Editing a nanobody against an AsnC family protein

The target was an AsnC family protein from Bacillota, possibly a single domain of it: MAKRPTMKQLQMNDQQQSKQLAKLTQELNDLKAKSTHTDERLKNLERREIITLLQEKNIPGSSKYRYTYEEIAEIVGTSPSTVARIAKEEGISRRTYKVL

The starting nanobody, numbered sequentially along its chain, was: DVQLVESGGGLVQAGGSLRVSCAASGRTRLLYAMGWFRQAPGKEREFVAAISLILGITYYADSVKGRFTISRDSAKNTVYLQMNSLKPEDTAVYYCAAPRRRRRLSPNNEDDYDYWGQGTQVTVSS

A model of the two together, with the target as the first chain:
């Protein structure tokens, strides 16, 4: 038959749980920081891939681009609007604000 | 709709070298990566090497780093695995693989690869 804890035992148990919660909170924050760093590296690689594909030509020296924005989005696993945004940010947009 | 065919496997003595190739055919225009995996008898299939076809960045398992080199031809339809300083523990069936669509996972995760070749046997004798 389980014995009821004393008030002092309850206070010690609560303090121990508080210490464990603080430790888990710190471990969670450390994992979040590592995850954020990994995501930034992956986004930087994605951007580099998009820039490379945006500038690729059908034949060396050709003025014709090898891939459409939609093809680039499919290769990289993103949206055509993201490709278009990055193209504009990098000054290599194929589009103006006029309708093509 | 992508087909992968490995070639170049064989029997080689320990300390020797061998080059295996993987030819991709079909709808290869949108391929962005290719990789090599291997499976020894009675073991789980394991990652060996991968290459980004866009940036040329290479990835290697720790067990082969410094001994194996992955590369790609200029047409981007064939990848090679140059295997130097071969050891008996490198004996396995080597599989070429390619993903269908982009995932944000590590290149060493076989679940991200959708197209697989039938494999080529590499046997390293002591």
């Amino acid at each position: 038959m389980a014995k009821r804890p004393t008030m002092k035992q309850l206070q010690m148990n609560d303090q121990q749980q508080s210490k464990q919660l603080a430790k888990l909170t710190q471990e969670l924050n450390d994992l979040k920081a590592k995850s954020t760093h990994t995501d930034e590296r992956l986004k930087n690689l994605e951007r580099r891939e998009i820039i490379t594909l945006l500038q690729e030509k059908n034949i060396p020296g050709s003025s014709k681009y090898r891939y459409t924005y939609e093809e680039i989005a499919e290769i990289v696993g993103t949206s055509p609007s993201t490709v278009a945004r990055i193209a504009k940010e990098e000054g290599i947009s194929r589009r103006t604000y006029k309708v093509l | 709709d992508v087909q992968l065919v490995e070639s170049g496997g064989g029997l080689v003595q320990a300390g020797g070298s061998l080059r295996v190739s993987c030819a991709a055919s079909g709808r290869t225009r949108l391929l962005y990566a290719m990789g090599w995996f291997r499976q020894a008898p009675g073991k789980e299939r394991e990652f060996v090497a991968a290459i980004s076809l866009i940036l040329g960045i290479t990835y290697y398992a720790d067990s082969v780093k410094g001994r194996f080199t992955i590369s790609r031809d200029s047409a981007k339809n064939t990848v090679y695995l140059q295997m130097n300083s071969l050891k008996p523990e490198d004996t396995a069936v080597y599989y070429c693989a390619a993903p269908r669509r982009r995932r944000r996972l590590s290149p060493n995760n076989e679940d991200d690869y959708d197209y697989w070749g039938q494999g080529t046997q590499v046997t390293v004798s002591s």

Every structure and binding outcome here came from a computer prediction, and none was measured in the laboratory.

The first variant changed the binder's isoleucine 54 to methionine, which was expected to reduce affinity sharply. Ile54, in the CDR2 loop, had rested against the target's Glu49, Thr52, Leu53 and Ile75. With methionine, the nanobody could not be placed reliably. Both residues are hydrophobic, so the longer, more flexible chain may have fitted this patch less well than a compact, branched one.

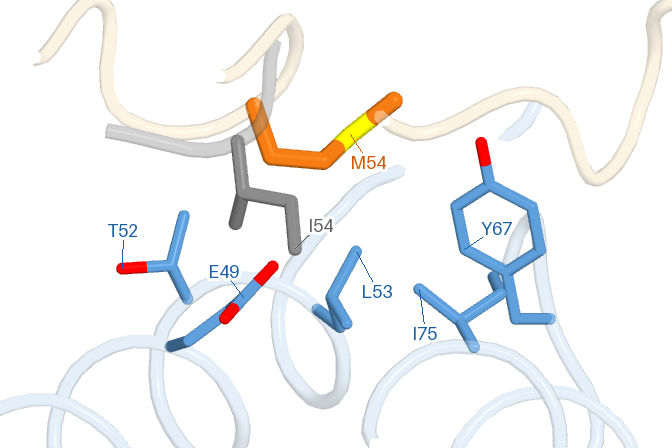
Isoleucine 54 to methionine, with the old side chain gray, the new one orange, and target Glu49, Thr52, Leu53, Tyr67 and Ile75 blue. Each close-up shows one of several predicted models, with close polar atoms joined by dashes; the description keeps to bonds found in a majority of the models.

Arginine 29 to threonine, together with serine 52 to asparagine, left expected affinity about the same. In CDR1, Arg29 had formed a salt bridge with the target's Glu71 and hydrogen bonds to Arg66 and Tyr67, whereas threonine only leaned on Tyr67. The binder's Leu30 also lost touch with Glu71, and Ile54 with Ile75. In CDR2, however, Asn52 hydrogen bonded to the target's Glu49, which serine had only grazed. Gains and losses may have cancelled, and the starting design remained the incumbent.

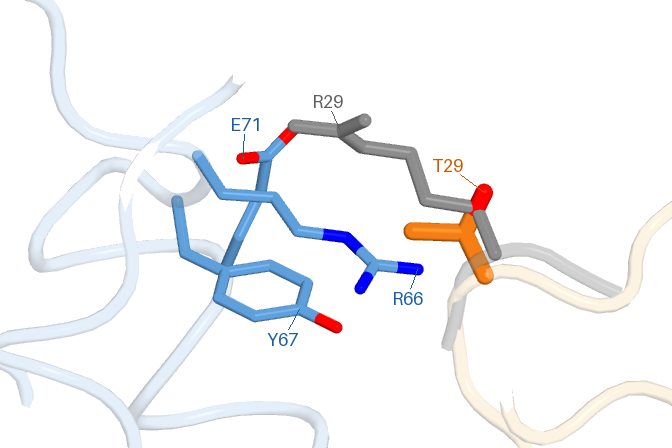
Arginine 29 to threonine, beside target Arg66, Tyr67 and Glu71.

Next came arginine 29 to glutamate with isoleucine 54 to asparagine, and expected affinity fell steeply. No trustworthy complex emerged. Glutamate would bring a negative charge toward the target's Glu71, and asparagine would put a polar group beside its Leu53 and Ile75. Either could have been responsible.

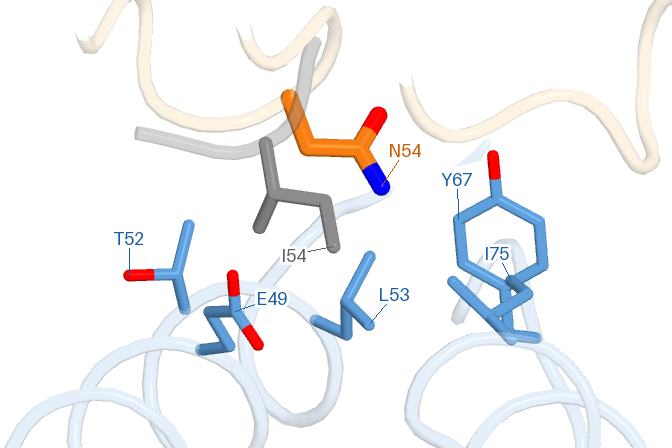
Isoleucine 54 to asparagine, laid onto the earlier design's pose, with target Glu49, Thr52, Leu53, Tyr67 and Ile75.

Isoleucine 54 to tyrosine, on its own, was expected to reduce affinity greatly. The binding arrangement became uncertain, leaving no new contacts to inspect. A plausible reading is that the ring was too bulky for the spot isoleucine had occupied between the target's Leu53 and Ile75.

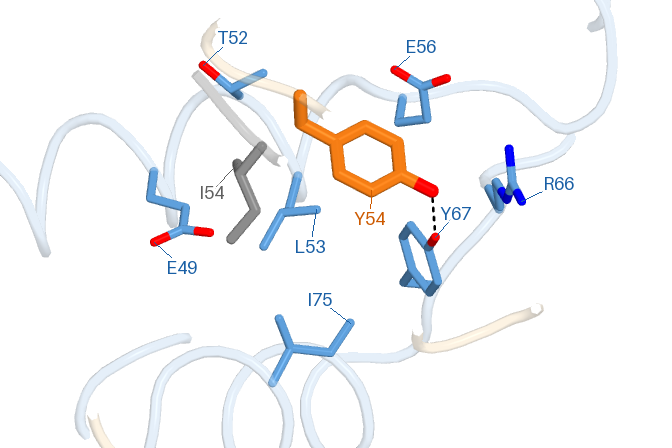
Isoleucine 54 to tyrosine, among target Glu49, Thr52, Leu53, Glu56, Arg66, Tyr67 and Ile75.

With isoleucine 54 to glutamine, the expectation was again a large reduction in affinity. The model settled on no dependable placement. Glutamine is unbranched near the backbone, like methionine, and has a polar tip, so it may have supplied neither the shape nor the greasy surface of isoleucine.

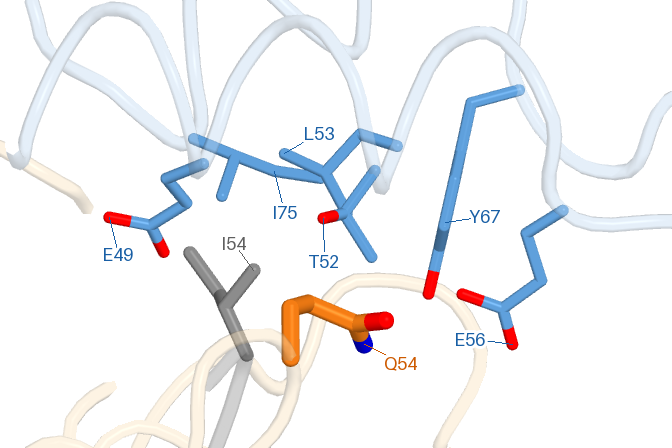
Isoleucine 54 to glutamine, near target Glu49, Thr52, Leu53, Glu56, Tyr67 and Ile75.

Another variant combined isoleucine 54 to tyrosine with arginine 104 to aspartate, and was expected to reduce affinity severely. Arg104, in CDR3, had made no lasting contact with the target, and the edited nanobody had no reliable pose. Since tyrosine alone had already had that effect, little could be learned about the charge reversal.

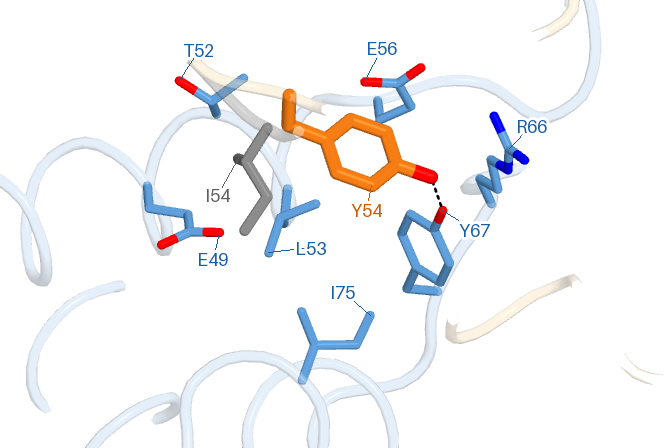
Isoleucine 54 to tyrosine, drawn with target Glu49, Thr52, Leu53, Glu56, Arg66, Tyr67 and Ile75.

Leucine 55 to tryptophan and arginine 102 to lysine together were expected to cut affinity heavily. Leu55, in CDR2, had lain against the target's helical Arg48 and Glu49. Arg102, in CDR3, had formed a salt bridge with Glu49 while touching Val76 and Gly77. The new complex was too uncertain to read. Tryptophan may have crowded the helix, or lysine, despite its matching charge, may have been a poor substitute for arginine's broad, flat head.

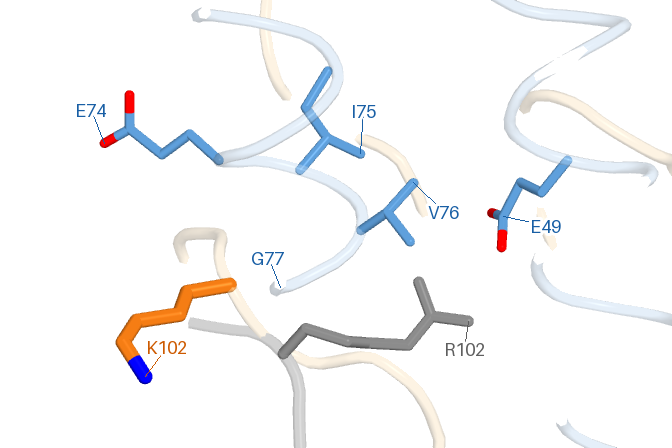
Arginine 102 to lysine, facing target Glu49, Glu74, Ile75, Val76 and Gly77.

For isoleucine 54 to leucine with leucine 55 to phenylalanine, expected affinity was far lower. Both side chains stayed hydrophobic, yet their predecessors' fit along the target helix from Arg48 to Leu53 gave way to an unresolved pose. Shape probably mattered here, although the effects of the shifted branch and the added ring could not be separated.

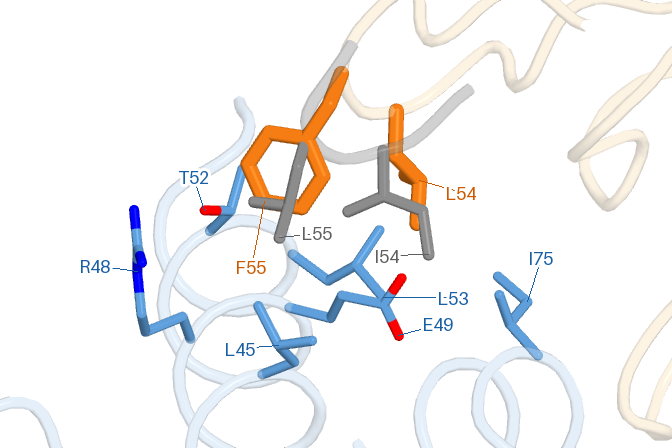
Isoleucine 54 to leucine and leucine 55 to phenylalanine, with target Leu45, Arg48, Glu49, Thr52, Leu53 and Ile75.

Changing leucine 30 to aspartate and arginine 102 to isoleucine brought a large expected reduction in affinity. Leu30, in CDR1, had nestled against Glu71, Glu74 and Ile75 on another target helix. No convincing arrangement was found for the variant. Aspartate would face acidic neighbours, and isoleucine could not maintain the salt bridge to Glu49, so both edits plausibly worked against this negatively charged surface.

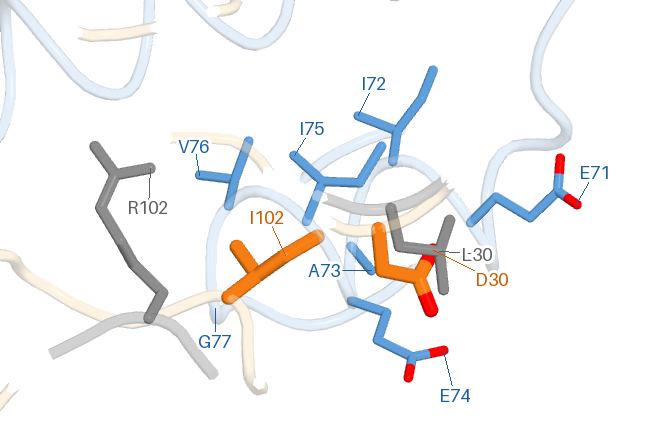
Arginine 102 to isoleucine and leucine 30 to aspartate, laid onto the earlier design's pose, with target Glu71 through Gly77.

Tyrosine 32 to serine, paired with leucine 55 to isoleucine, was expected to reduce affinity. Serine in CDR1 only brushed the target's Ile75, as tyrosine had. Ile55 kept leucine's contacts with Arg48 and Glu49 and added the target's Thr52. The binder's Leu30 also reached Tyr67, and its Ser52 hydrogen bonded to Glu49. These added contacts did not explain the decline.

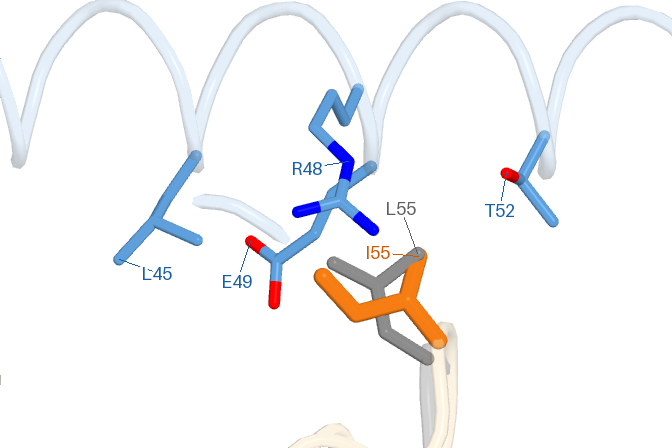
Leucine 55 to isoleucine, alongside target Leu45, Arg48, Glu49 and Thr52.

A lone edit, leucine 55 to proline, was expected to reduce affinity drastically. The contacts with the target's Arg48 and Glu49 could no longer be established, because the whole placement was in doubt. Proline has less reach and constrains the backbone, so it may have distorted the loop that also carries Ile54.

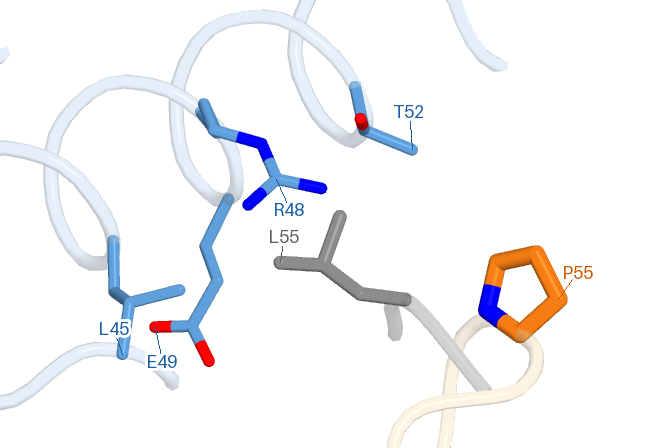
Leucine 55 to proline, laid onto the earlier design's pose, with target Leu45, Arg48, Glu49 and Thr52.

When arginine 29 to valine was combined with isoleucine 57 to threonine, expected affinity dropped a long way. Ile57, in CDR2, had only skimmed the target's Leu45 and Arg48, and the variant yielded no credible complex. Valine could not form the salt bridge to Glu71. Threonine at 29 had lacked it too, though in the company of Asn52, so the cause remained open.

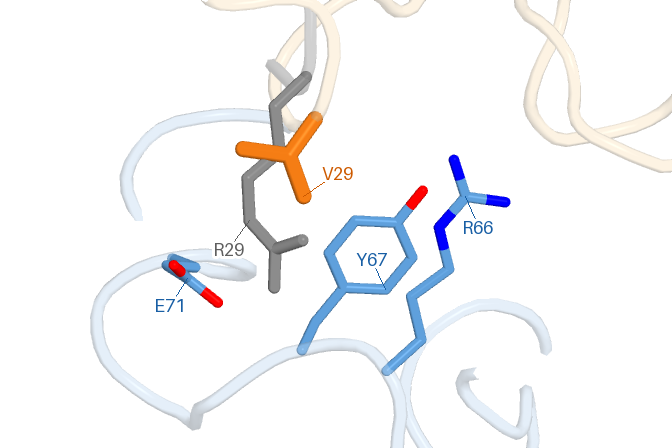
Arginine 29 to valine, next to target Arg66, Tyr67 and Glu71.

Leucine 30 to phenylalanine was expected to enhance affinity. The ring met the same target residues as leucine, Glu71, Glu74 and Ile75, while the binder's Ile54 lost its contact with Ile75. The gain therefore involved no new partners, and may have come from a broader hydrophobic face covering Ile75 and the glutamates' carbon stems. This variant became the incumbent.

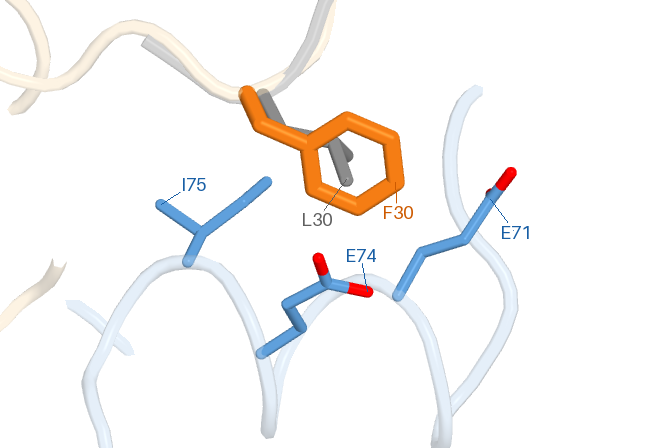
Leucine 30 to phenylalanine, against target Glu71, Glu74 and Ile75.

On that background, arginine 29 to lysine and tyrosine 32 to phenylalanine were expected to enhance affinity further. Lys29 preserved the salt bridge to the target's Glu71 and the backbone hydrogen bonds with Arg66 and Tyr67. It also lay against Arg66 without the close approach of like charges seen with arginine. Phe32, lacking tyrosine's hydroxyl, settled onto Ile75. Either less repulsion or closer packing could have helped, and both edits entered the incumbent.

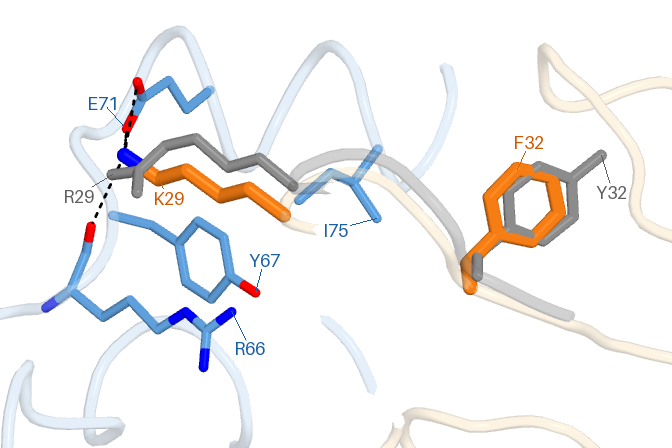
Arginine 29 to lysine and tyrosine 32 to phenylalanine, with target Arg66, Tyr67, Glu71 and Ile75.

Phenylalanine 30 to histidine, with phenylalanine 32 to tyrosine, lowered expected affinity. His30 still touched the target's Glu71 and Ile75 but lost Glu74, and the restored Tyr32 again made only a glancing contact with Ile75. Both rings had become more polar, which suggested that this part of the helix preferred a nonpolar cover.

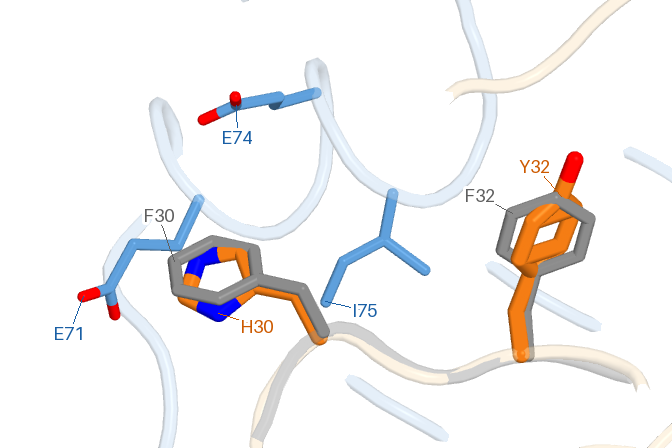
Phenylalanine 30 to histidine and phenylalanine 32 to tyrosine, near target Glu71, Glu74 and Ile75.

Serine 52 to asparagine, this time with serine 106 to glycine, was expected to enhance affinity. The longer Asn52 again hydrogen bonded to the target's Glu49. Position 106, in CDR3, had no persistent target contact before or after, but nearby Arg104 gained a hydrogen bond to the target's Val76 backbone, while Lys29 stopped leaning on Arg66. Glycine may have let the loop adjust, although neither edit was tested alone. The incumbent took on both.

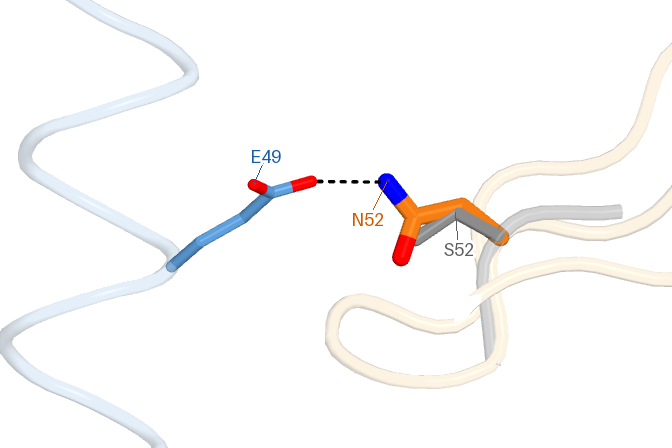
Serine 52 to asparagine, opposite target Glu49.

Expected affinity declined with phenylalanine 32 to lysine and arginine 102 to histidine. Lys32 stayed against the target's Ile75 and added a hydrogen bond to its backbone. His102 touched Val76 and bonded to its backbone, but gave up arginine's Glu49 salt bridge, its Gly77 contact and a hydrogen bond it had by then formed to the Ile75 backbone. Arg104 lost its bond to Val76 as well. The shorter, mostly neutral histidine was a plausible cause, though lysine may have contributed.

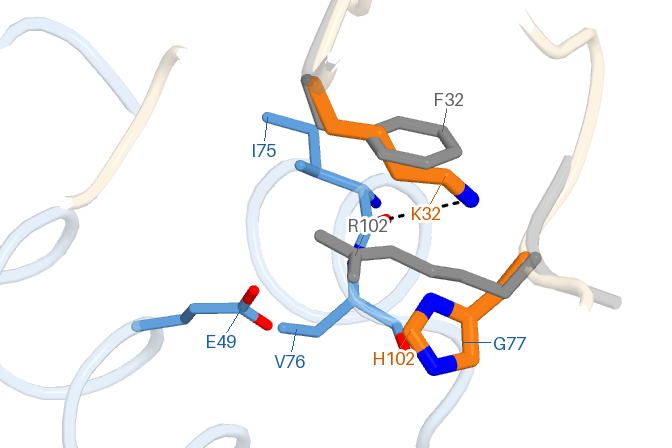
Arginine 102 to histidine and phenylalanine 32 to lysine, with target Glu49, Ile75, Val76 and Gly77.

The pairing of lysine 29 to tryptophan and asparagine 52 to glutamate was expected to reduce affinity dramatically. Trp29 abandoned the target's Arg66 and Tyr67 for Glu71, Glu74 and Ile75, with no salt bridge. It seemed to displace the binder's Phe30, which lost both glutamates, and the binder's Arg27 lost a salt bridge it had been making to Glu74. Meanwhile Glu52 replaced a hydrogen bond to Glu49 with a presumably repulsive meeting of negative charges.

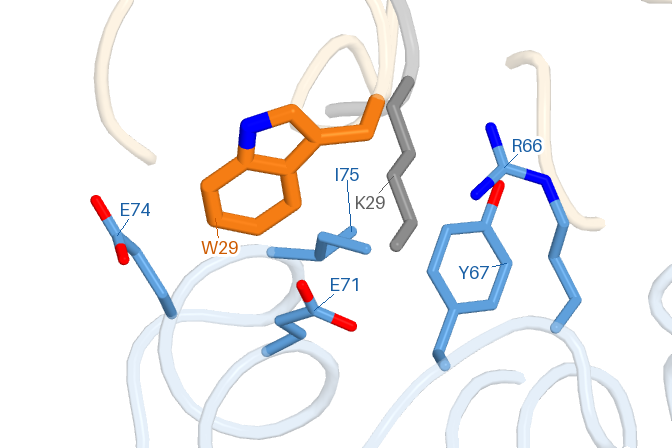
Lysine 29 to tryptophan, among target Arg66, Tyr67, Glu71, Glu74 and Ile75.

Phenylalanine 30 to lysine, alongside isoleucine 54 to serine, was expected to reduce affinity. Lys30 retained the ring's partners and formed a salt bridge with the target's Glu74, while Ser54 hydrogen bonded to Glu49 but lost the target's Thr52 and Leu53. The binder's Arg27 and Asn52 lost their bonds to those same glutamates, so the new bonds looked like exchanges. Arg104 gained a salt bridge to Glu46 and Lys29 touched Arg66 again, apparently too little to offset the lost hydrophobic surface.

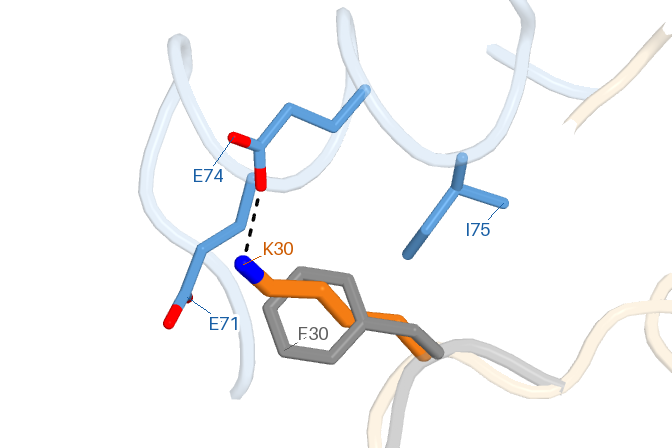
Phenylalanine 30 to lysine, beside target Glu71, Glu74 and Ile75.

The best design overall carried arginine 29 to lysine, leucine 30 to phenylalanine, tyrosine 32 to phenylalanine, serine 52 to asparagine and serine 106 to glycine. Its interface was confidently modelled, and its expected affinity was far above that of the start.

Its sequence was: DVQLVESGGGLVQAGGSLRVSCAASGRTKFLFAMGWFRQAPGKEREFVAAINLILGITYYADSVKGRFTISRDSAKNTVYLQMNSLKPEDTAVYYCAAPRRRRRLGPNNEDDYDYWGQGTQVTVSS

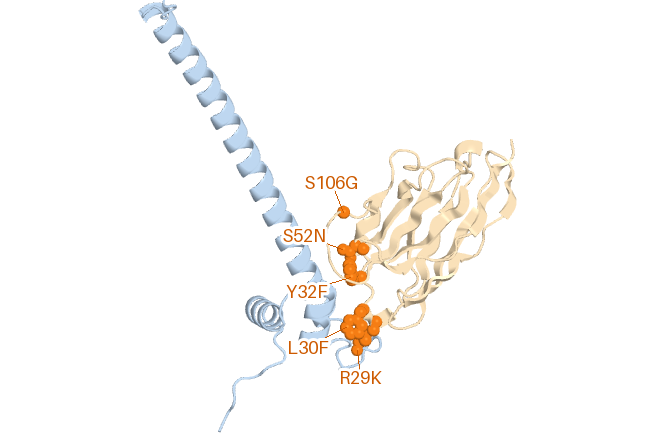
The whole final complex, with the target pale blue, the binder pale orange, and side chains that differ from the start as orange spheres.

For this target, the predictions favored hydrophobic side chains of particular shapes. Phenylalanines at binder positions 30 and 32 covered the target's Ile75, and the ring at 30 was the only edit shown to help on its own. Along the other helix, from Arg48 to Leu53, the binder's Ile54 and Leu55 were best left alone, since every variant that replaced either had lower expected affinity.

Around those contacts, the predictions favored positive charges and hydrogen bond donors facing the target's glutamates. The binder's Lys29 paired with Glu71 and held the loop at Arg66 and Tyr67, Arg27 paired with Glu74, and the framework residue Lys76, never edited, paired with Glu56. Asn52 and Arg102 shared the target's Glu49, while Arg102 and Arg104 bonded to its backbone at Ile75 and Val76. The models argued against longer or bulkier residues at 54 and proline at 55. Less directly, because those edits came in pairs, they also argued against acidic residues at 29, 30 or 52, tryptophan at 29, replacing Arg102, and trading hydrophobic contact for polar bonds to glutamates that already had partners.